# Fitting a minibinder to a Variovorax GAF domain

A methionine, flexible and oily, lies among leucines and valines on a helical face of this GAF domain-containing protein from Variovorax, with arginines around the rim. That face was the target for a two-helix minibinder of 64 residues.

Target sequence: MSAREPILAAETFEGRLSHLSRLSVATAERSDADIHRSVGEVLQLVRDHLQMDVVFVSRFENGRRVFRHVEQDPAQPLLTVGHSDPLESSFCQRVVDGRMPQLVCDVARLPDAASLPPLPFRVGAHLSTPLVLRSGEIYGTFCCFSVAPNDALTERDLKRLRMASEMTARLIDRSSADSA

Starting binder: MFDDLDREFIRMMRDFLEDYRRAMRRARHGDDRRRVRRELREDRRFFEELFRILWNAIGNDFQR

In silico complex, binder last:
């Protein structure tokens, strides 16, 4: 009796484990899509409240800054999701390593503006903060900018950006595609 | 996992309330009281909208 049942129990048990494993993968994939949408909503909130042209999340990968999420006027796109540039030539890297302030009302007025990497478009106002996962890993940055300068920006706007970055980091931590 | 998001929300709320109380104490003693109150209402609105995004993300996991 026990010997005959172990065969059925083993097949049922292994089948249940395989089925649960496939369900876990499918659930993670749906969760990733929901997380991606939620990050997009955070970007939209920041863009609306800070009145900036572009809000984006980048990931640092293999020496490059990869644009993972972008909120901008679709009629005037400046960034493209999935595109990348060299990390060492990016404003994001400068912010992360302390060479550039997290809040800049006008990039042209920085003391070292002449030594900044060239860009395919003008950047006036720029805010950026590290996006740090729960593990302590720097995923990349949560950033926003406008072509025009914006002297109305204050530390309150940077605080809002930092709150958005923390929320986004927790949402990303839940995503299997980003945490792998 | 949901516990981590709830814990982070509670921490963010406490930090916001501490900053709010600090700003209100500053406003009691200055000519900029009206500006500080306006700024606090704007910050509260931003936080409330951010919370709704978090809450919808949590709710979607339970509804699915």
């Amino acid at each position: 009796m026990s010997a005959r049942e172990p065969i059925l129990a083993a097949e049922t048990f292994e089948g249940r484990l395989s089925h649960l494993s496939r369900l876990s993968v499918a659930t993670a994939e749906r969760s990733d899509a929901d997380i991606h949408r939620s990050v997009g909503e955070v970007l939209q909130l920041v863009r609306d409240h800070l009145q900036m042209d572009v809000v984006f999340v980048s990931r640092f990968e293999n020496g490059r800054r990869v644009f993972r999420h972008v909120e901008q006027d679709p009629a005037q796109p400046l960034l493209t999701v999935g595109h990348s540039d060299p990390l060492e030539s990016s404003f994001c890297q400068r912010v992360v390593d302390g060479r550039m302030p997290q809040l800049v009302c006008d990039v042209a007025r920085l003391p070292d503006a002449a030594s900044l990497p060239p860009l395919p478009f003008r950047v006036g106002a720029h805010l950026s903060t590290p996006l740090v996962l729960r593990s302590g890993e720097i995923y990349g940055t949560f950033c926003c900018f406008s072509v025009a300068p914006n002297d109305a920006l204050t530390e309150r706007d940077l605080k809002r950006l930092r709150m958005a970055s923390e929320m986004t980091a927790r949402l990303i931590d839940r995503s299997s595609a980003d945490s792998a | 996992m949901f516990d981590d998001l709830d814990r982070e929300f509670i921490r963010m709320m406490r930090d916001f309330l501490e900053d709010y109380r600090r700003a209100m104490r500053r406003a009691r003693h200055g000519d900029d009281r009206r500006r500080v109150r306006r700024e606090l209402r704007e910050d509260r609105r931003f936080f409330e909208e951010l919370f709704r995004i978090l809450w919808n993300a949590i709710g979607n996991d339970f509804q699915r």

The methionine is the target's Met167. Every structure and change in binding described here came from computation, and none was observed in an experiment. Each round mutated the binder and was compared with the running best.

## The length of helix 2

Round 1 introduced Leu50Trp and Asp61Tyr, and the modelled interface deteriorated sharply. Leu50 had nestled against the target's Val42, Leu45, Met163 and Met167, while Asp61 had formed a salt bridge with target Arg174. The variant could not be placed with confidence. Tryptophan may have been too bulky for the leucine's slot, though the two mutations were not separated.

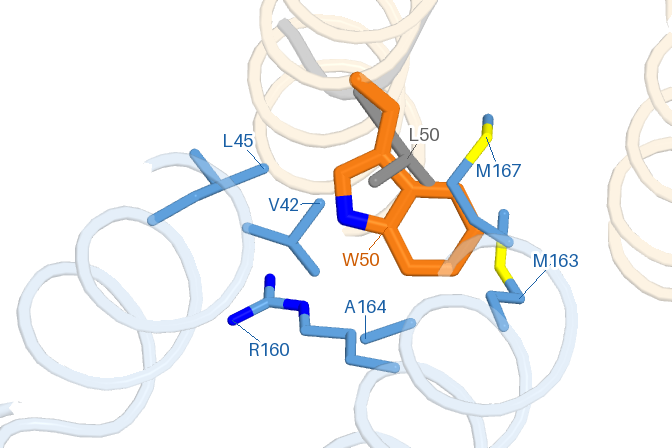
Leu50Trp among target Val42, Leu45, Met163 and Met167, with the old side chain gray, the new one orange and target residues blue. The close-ups each come from a single predicted structure, whose polar contacts are dashed; the discussion ignores those that don't recur across predictions.

Round 2 tried Asp61Leu alone, and predicted binding held level. The binder shifted, and the leucine leaned on target Arg30. Losing the bridge to Arg174 may have been offset by removing a negative charge near target Asp34.

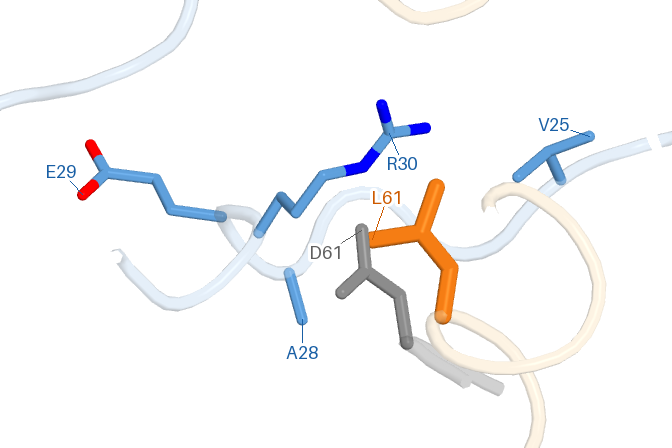
Asp61Leu near target Val25, Glu29 and Arg30.

In round 3, Glu49Asp and Arg64Ala made no real difference in silico. The shorter acid stayed against target Leu45 and added a hydrogen bond to target His49, while the alanine gave up an electrostatically awkward contact with target Arg30. As the binder moved, however, its Glu8 lost a salt bridge to target Arg134.

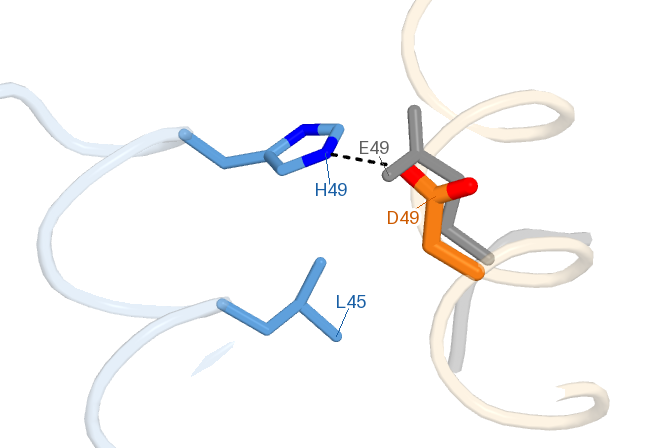
Glu49Asp beside target Leu45 and His49.

Glu39Phe, in round 4, was predicted to weaken binding. The ring still rested on target Arg156, but the glutamate's backbone hydrogen bond was gone, and the altered pose broke salt bridges from binder Glu8, Glu42 and Asp61. A large nonpolar group probably suited this charged edge poorly. The starting design remained the running best.

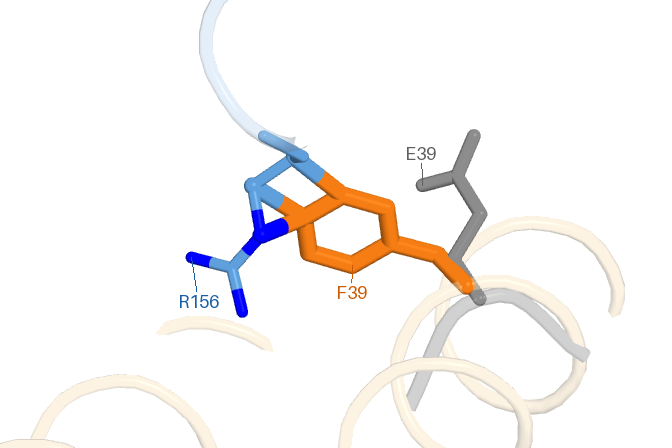
Glu39Phe next to target Arg156.

## The hydrophobic patch and its rim

Round 5 combined Glu8Ala, Leu54Val and Ala57Thr, and the modelled interface improved. Val54 kept the leucine's contact with target Met167 and added Leu171. Where Ala57 had only grazed the target, threonine fitted against Ile35, Ser38 and Leu171, with a hydrogen bond to Ser38 and a backbone one to Arg30. Its methyl and hydroxyl plausibly suited this mixed surface. Ala8 surrendered the salt bridge to target Arg134. No mutation could be credited alone, and all three were carried forward.

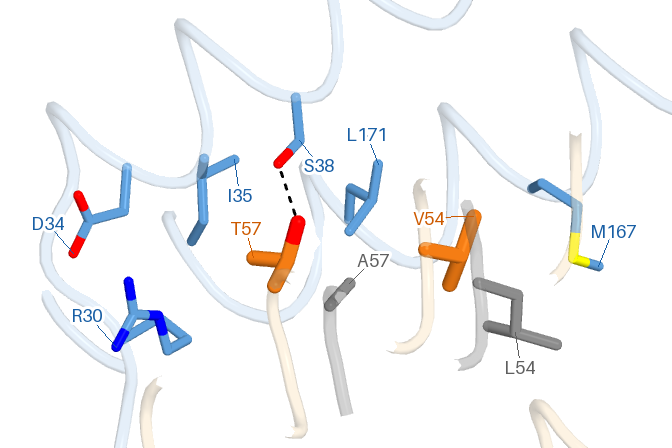
Ala57Thr and Leu54Val with target Ile35, Ser38, Met167 and Leu171.

With Asp19Asn in round 6, the design underperformed in silico. The aspartate had paired with target Lys159, whereas the neutral amide found no lasting partner. The binder also shifted, losing salt bridges from its Asp4 and Arg11. Since the two side chains are similar in shape, charge was the likely cause.

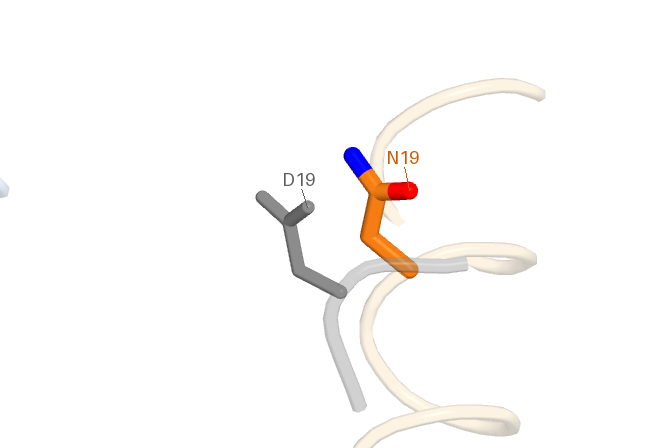
Asp19Asn, with no target residue near enough to be drawn.

Round 7 brought Glu42Lys and Phe46Leu, which together were predicted to weaken binding. Lysine replaced a salt bridge to target Arg156 with a positive charge that only brushed Arg160. Leucine kept most of the phenylalanine's neighbours but traded target Val46 for Met163. Either repulsion or poorer filling could have been responsible.

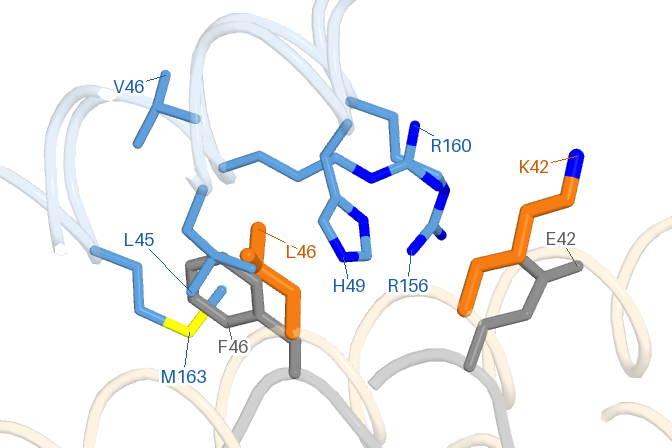
Phe46Leu and Glu42Lys near target Leu45, Val46, Arg156 and Arg160.

After Glu39Gln and Ile53Lys in round 8, the modelled interface deteriorated severely. Glutamine preserved the glutamate's contacts with target Arg156. Lysine, however, retained only Glu41 and Leu45 of the isoleucine's target partners, leaving Ser38 and Val42. That made the lysine the likelier culprit, as a charge is costly to bury in a largely nonpolar spot.

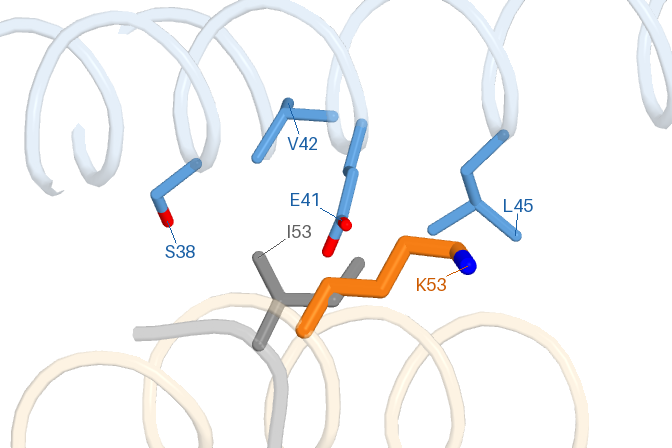
Ile53Lys by target Ser38, Glu41, Val42 and Leu45.

## Helix 1 and its neighbours on helix 2

Round 9 tested Asp6Ile, which left predicted binding essentially unchanged. Neither side chain touched the target consistently, so the added hydrophobic surface apparently had nothing to cover.

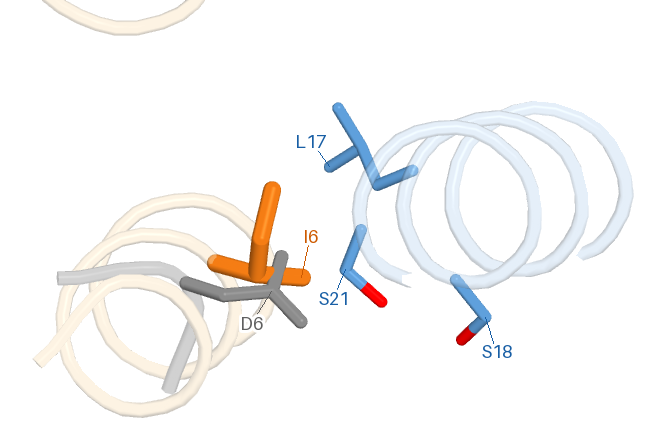
Asp6Ile with target Leu17, Ser18 and Ser21.

Leu5Trp, Phe51Val and Ile58Thr made up round 10, and the trio underperformed in silico. Trp5 left target Met167 for a broad patch including Leu133, Arg134, Arg170 and Asp173. Val51 reached target Leu17 and Leu20, where the phenylalanine had made no stable contact, and Thr58 moved from target Arg174 to Ser24. The new pose cost binder Asp4 and Arg11 their salt bridges, which may have outweighed the extra packing.

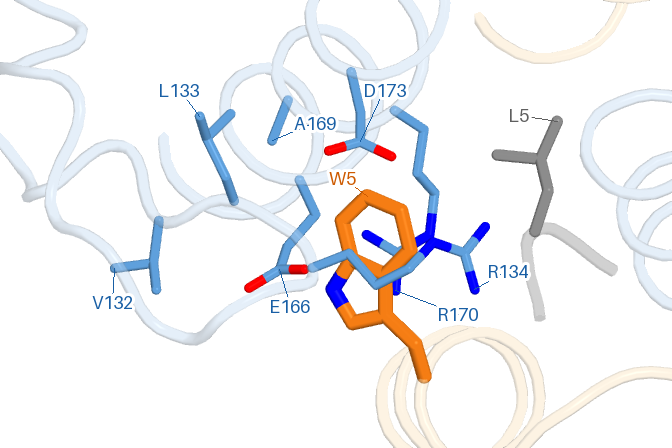
Leu5Trp near target Leu133, Arg134, Arg170 and Asp173.

In round 11, Leu40Pro was predicted to weaken binding drastically. The leucine had had no regular target partner, and proline merely skimmed target Arg156. Proline lacks the backbone NH that a helix relies on, so it probably distorted helix 2. Consistent with that, the binder shifted and distant contacts on helix 1 came apart.

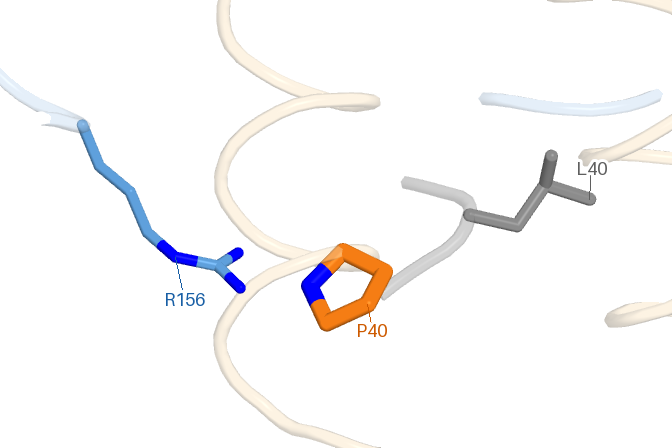
Leu40Pro near target Arg156.

Phe16Leu followed in round 12, and it outperformed the running best in silico. The phenylalanine had made no dependable contact, but leucine settled against target Phe13 and Met163 without moving the binder. The smaller, branched side chain seemingly fitted where a flat ring could not, and it was kept.

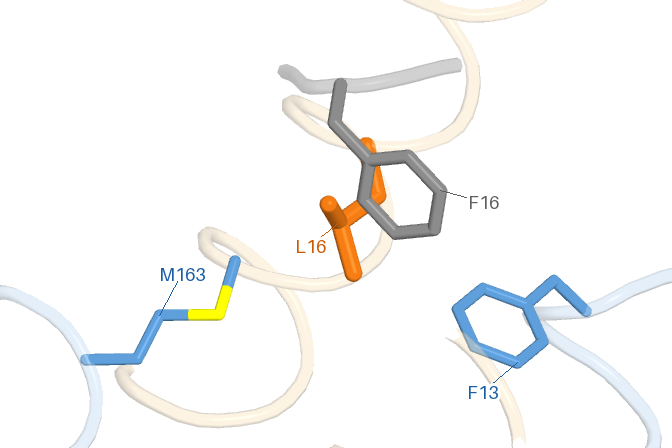
Phe16Leu with target Phe13 and Met163.

Round 13 paired Arg11Phe with Phe47Tyr, and the modelled interface was neither better nor worse. Phe11 lost the salt bridge to target Glu166 but also escaped the like charge of Arg170. Tyr47 swung from target Phe13 and Leu17 to Arg160 and Met163. These trades may have cancelled, and neither mutation was retained.

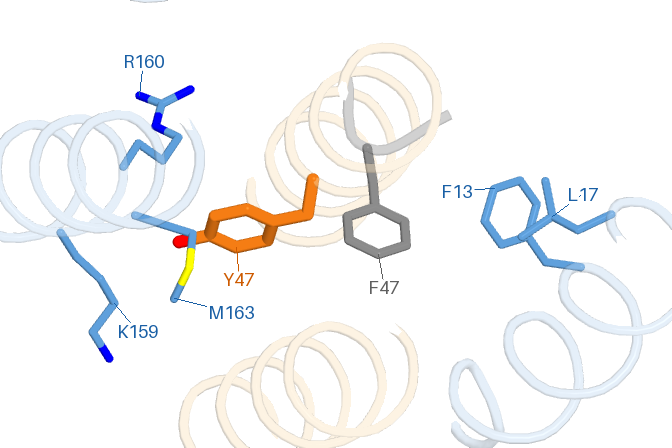
Phe47Tyr among target Phe13, Leu17, Arg160 and Met163.

## The basic edge and the ends of the binder

Asp15Ser and Glu39Asn, in round 14, were predicted to strengthen binding. Unlike the unengaged aspartate, Ser15 hydrogen-bonded to target Lys159 through both side chain and backbone. Asn39 kept the packing and backbone hydrogen bond to target Arg156, and replaced the salt bridge that Glu39 had by then acquired with another hydrogen bond. Binder Phe2 also came to rest on target Arg134, Arg170 and Asp173. Short polar groups may have fitted this edge more closely, though their separate shares were unknown. Both joined the running best.

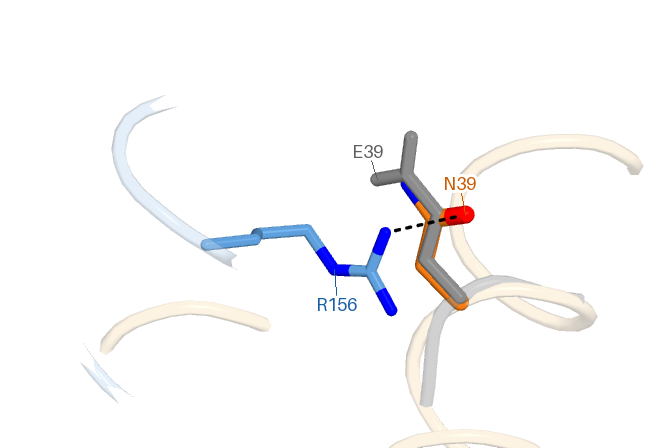
Glu39Asn against target Arg156.

Round 15 made Glu42Gln, Asn60Lys and Arg64Gln, with no appreciable change in predicted binding. Gln42 exchanged the salt bridge to target Arg156 for a hydrogen bond. Lys60 dropped the asparagine's hydrogen bond to the backbone of target Val25, and position 64 stayed clear of the target. The lost interactions appeared dispensable.

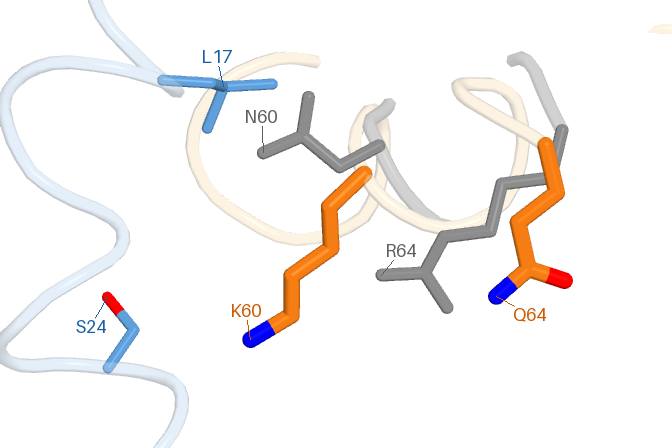
Asn60Lys and Arg64Gln, with target Leu17 and Ser24.

When round 16 introduced Asp43Asn, the modelled interface deteriorated. The aspartate had formed salt bridges with both target Arg156 and Arg160. Asparagine only lay against the first and hydrogen-bonded to the second, suggesting that this pair of arginines called for a full negative charge.

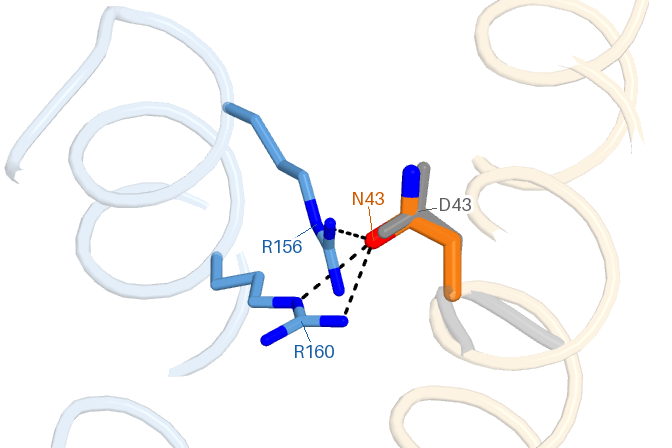
Asp43Asn with target Arg156 and Arg160.

The round 17 variant, carrying Arg21Leu, Phe46Leu and Leu50Ser, underperformed in silico. Position 21 went from a glancing contact with target Ile7 to none, and Leu46 again lost target Val46. Ser50 scarcely reached the patch where leucine had covered target Val42, Met163, Ala164 and Met167. The binder shifted and its Phe2 came away. An underfilled hydrophobic centre was a plausible cause, although no mutation was isolated.

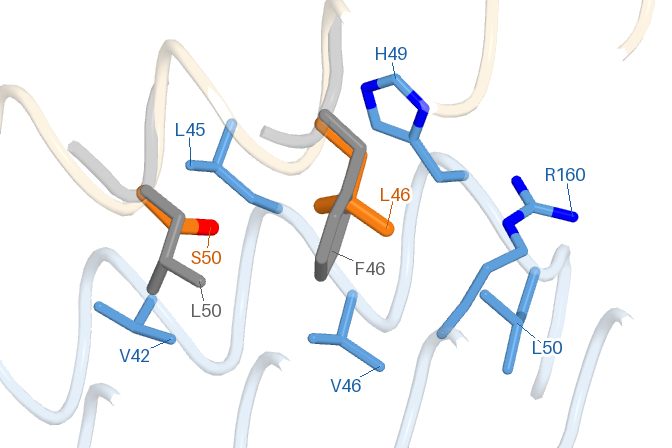
Phe46Leu and Leu50Ser near target Val42, Leu45, Val46 and His49.

Round 18 took Glu42Gln by itself, and predicted binding stayed about the same. The salt bridge to target Arg156 gave way to faint contacts with that residue and target His49. Unlike the neighbouring Asp43, this acid could apparently be neutralized at little cost.

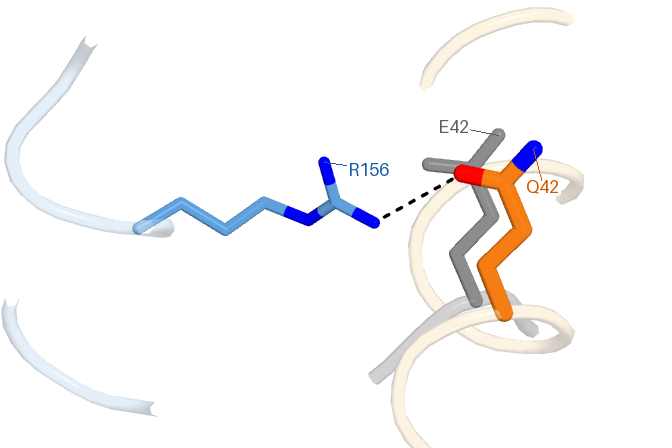
Glu42Gln beside target Arg156.

## What this target wants

The best design overall came from round 14 and carried Glu8Ala, Asp15Ser, Phe16Leu, Glu39Asn, Leu54Val and Ala57Thr. It far outperformed the starting binder in silico, and its interface was predicted with confidence.

Final binder: MFDDLDRAFIRMMRSLLEDYRRAMRRARHGDDRRRVRRNLREDRRFFEELFRIVWNTIGNDFQR

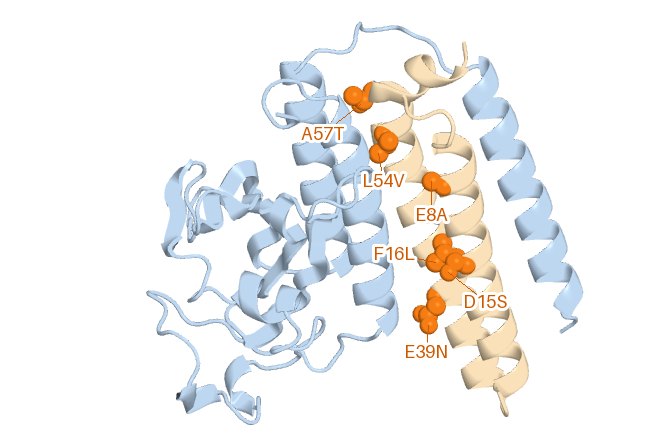
The final complex, with the target pale blue, the binder pale orange and side chains that differ from the start as orange spheres.

The predictions favored a closely fitted hydrophobic centre. Binder Phe46, Leu50, Ile53 and Val54 covered the target's patch around Val42, Leu45, Met163 and Met167, with Leu16 joining from helix 1. At the border, the small polar Thr57 met target Ser38. Of these, only Leu16 was tested on its own.

On the basic edge, the predictions favored acids at binder positions 19 and 43, facing target Lys159 and the Arg156–Arg160 pair. Short hydrogen-bonding residues at 15 and 39 did well together, while position 42 accepted glutamate or glutamine. Positions 6, 61 and 64 looked tolerant.

The modelled results argued against neutralizing Asp19 or Asp43, placing an aromatic ring at 39, or putting proline inside helix 2. Less certainly, because these came alongside other mutations, they disfavored lysine at 42 or 53, shrinking Phe46, and making position 50 much bulkier or small and polar.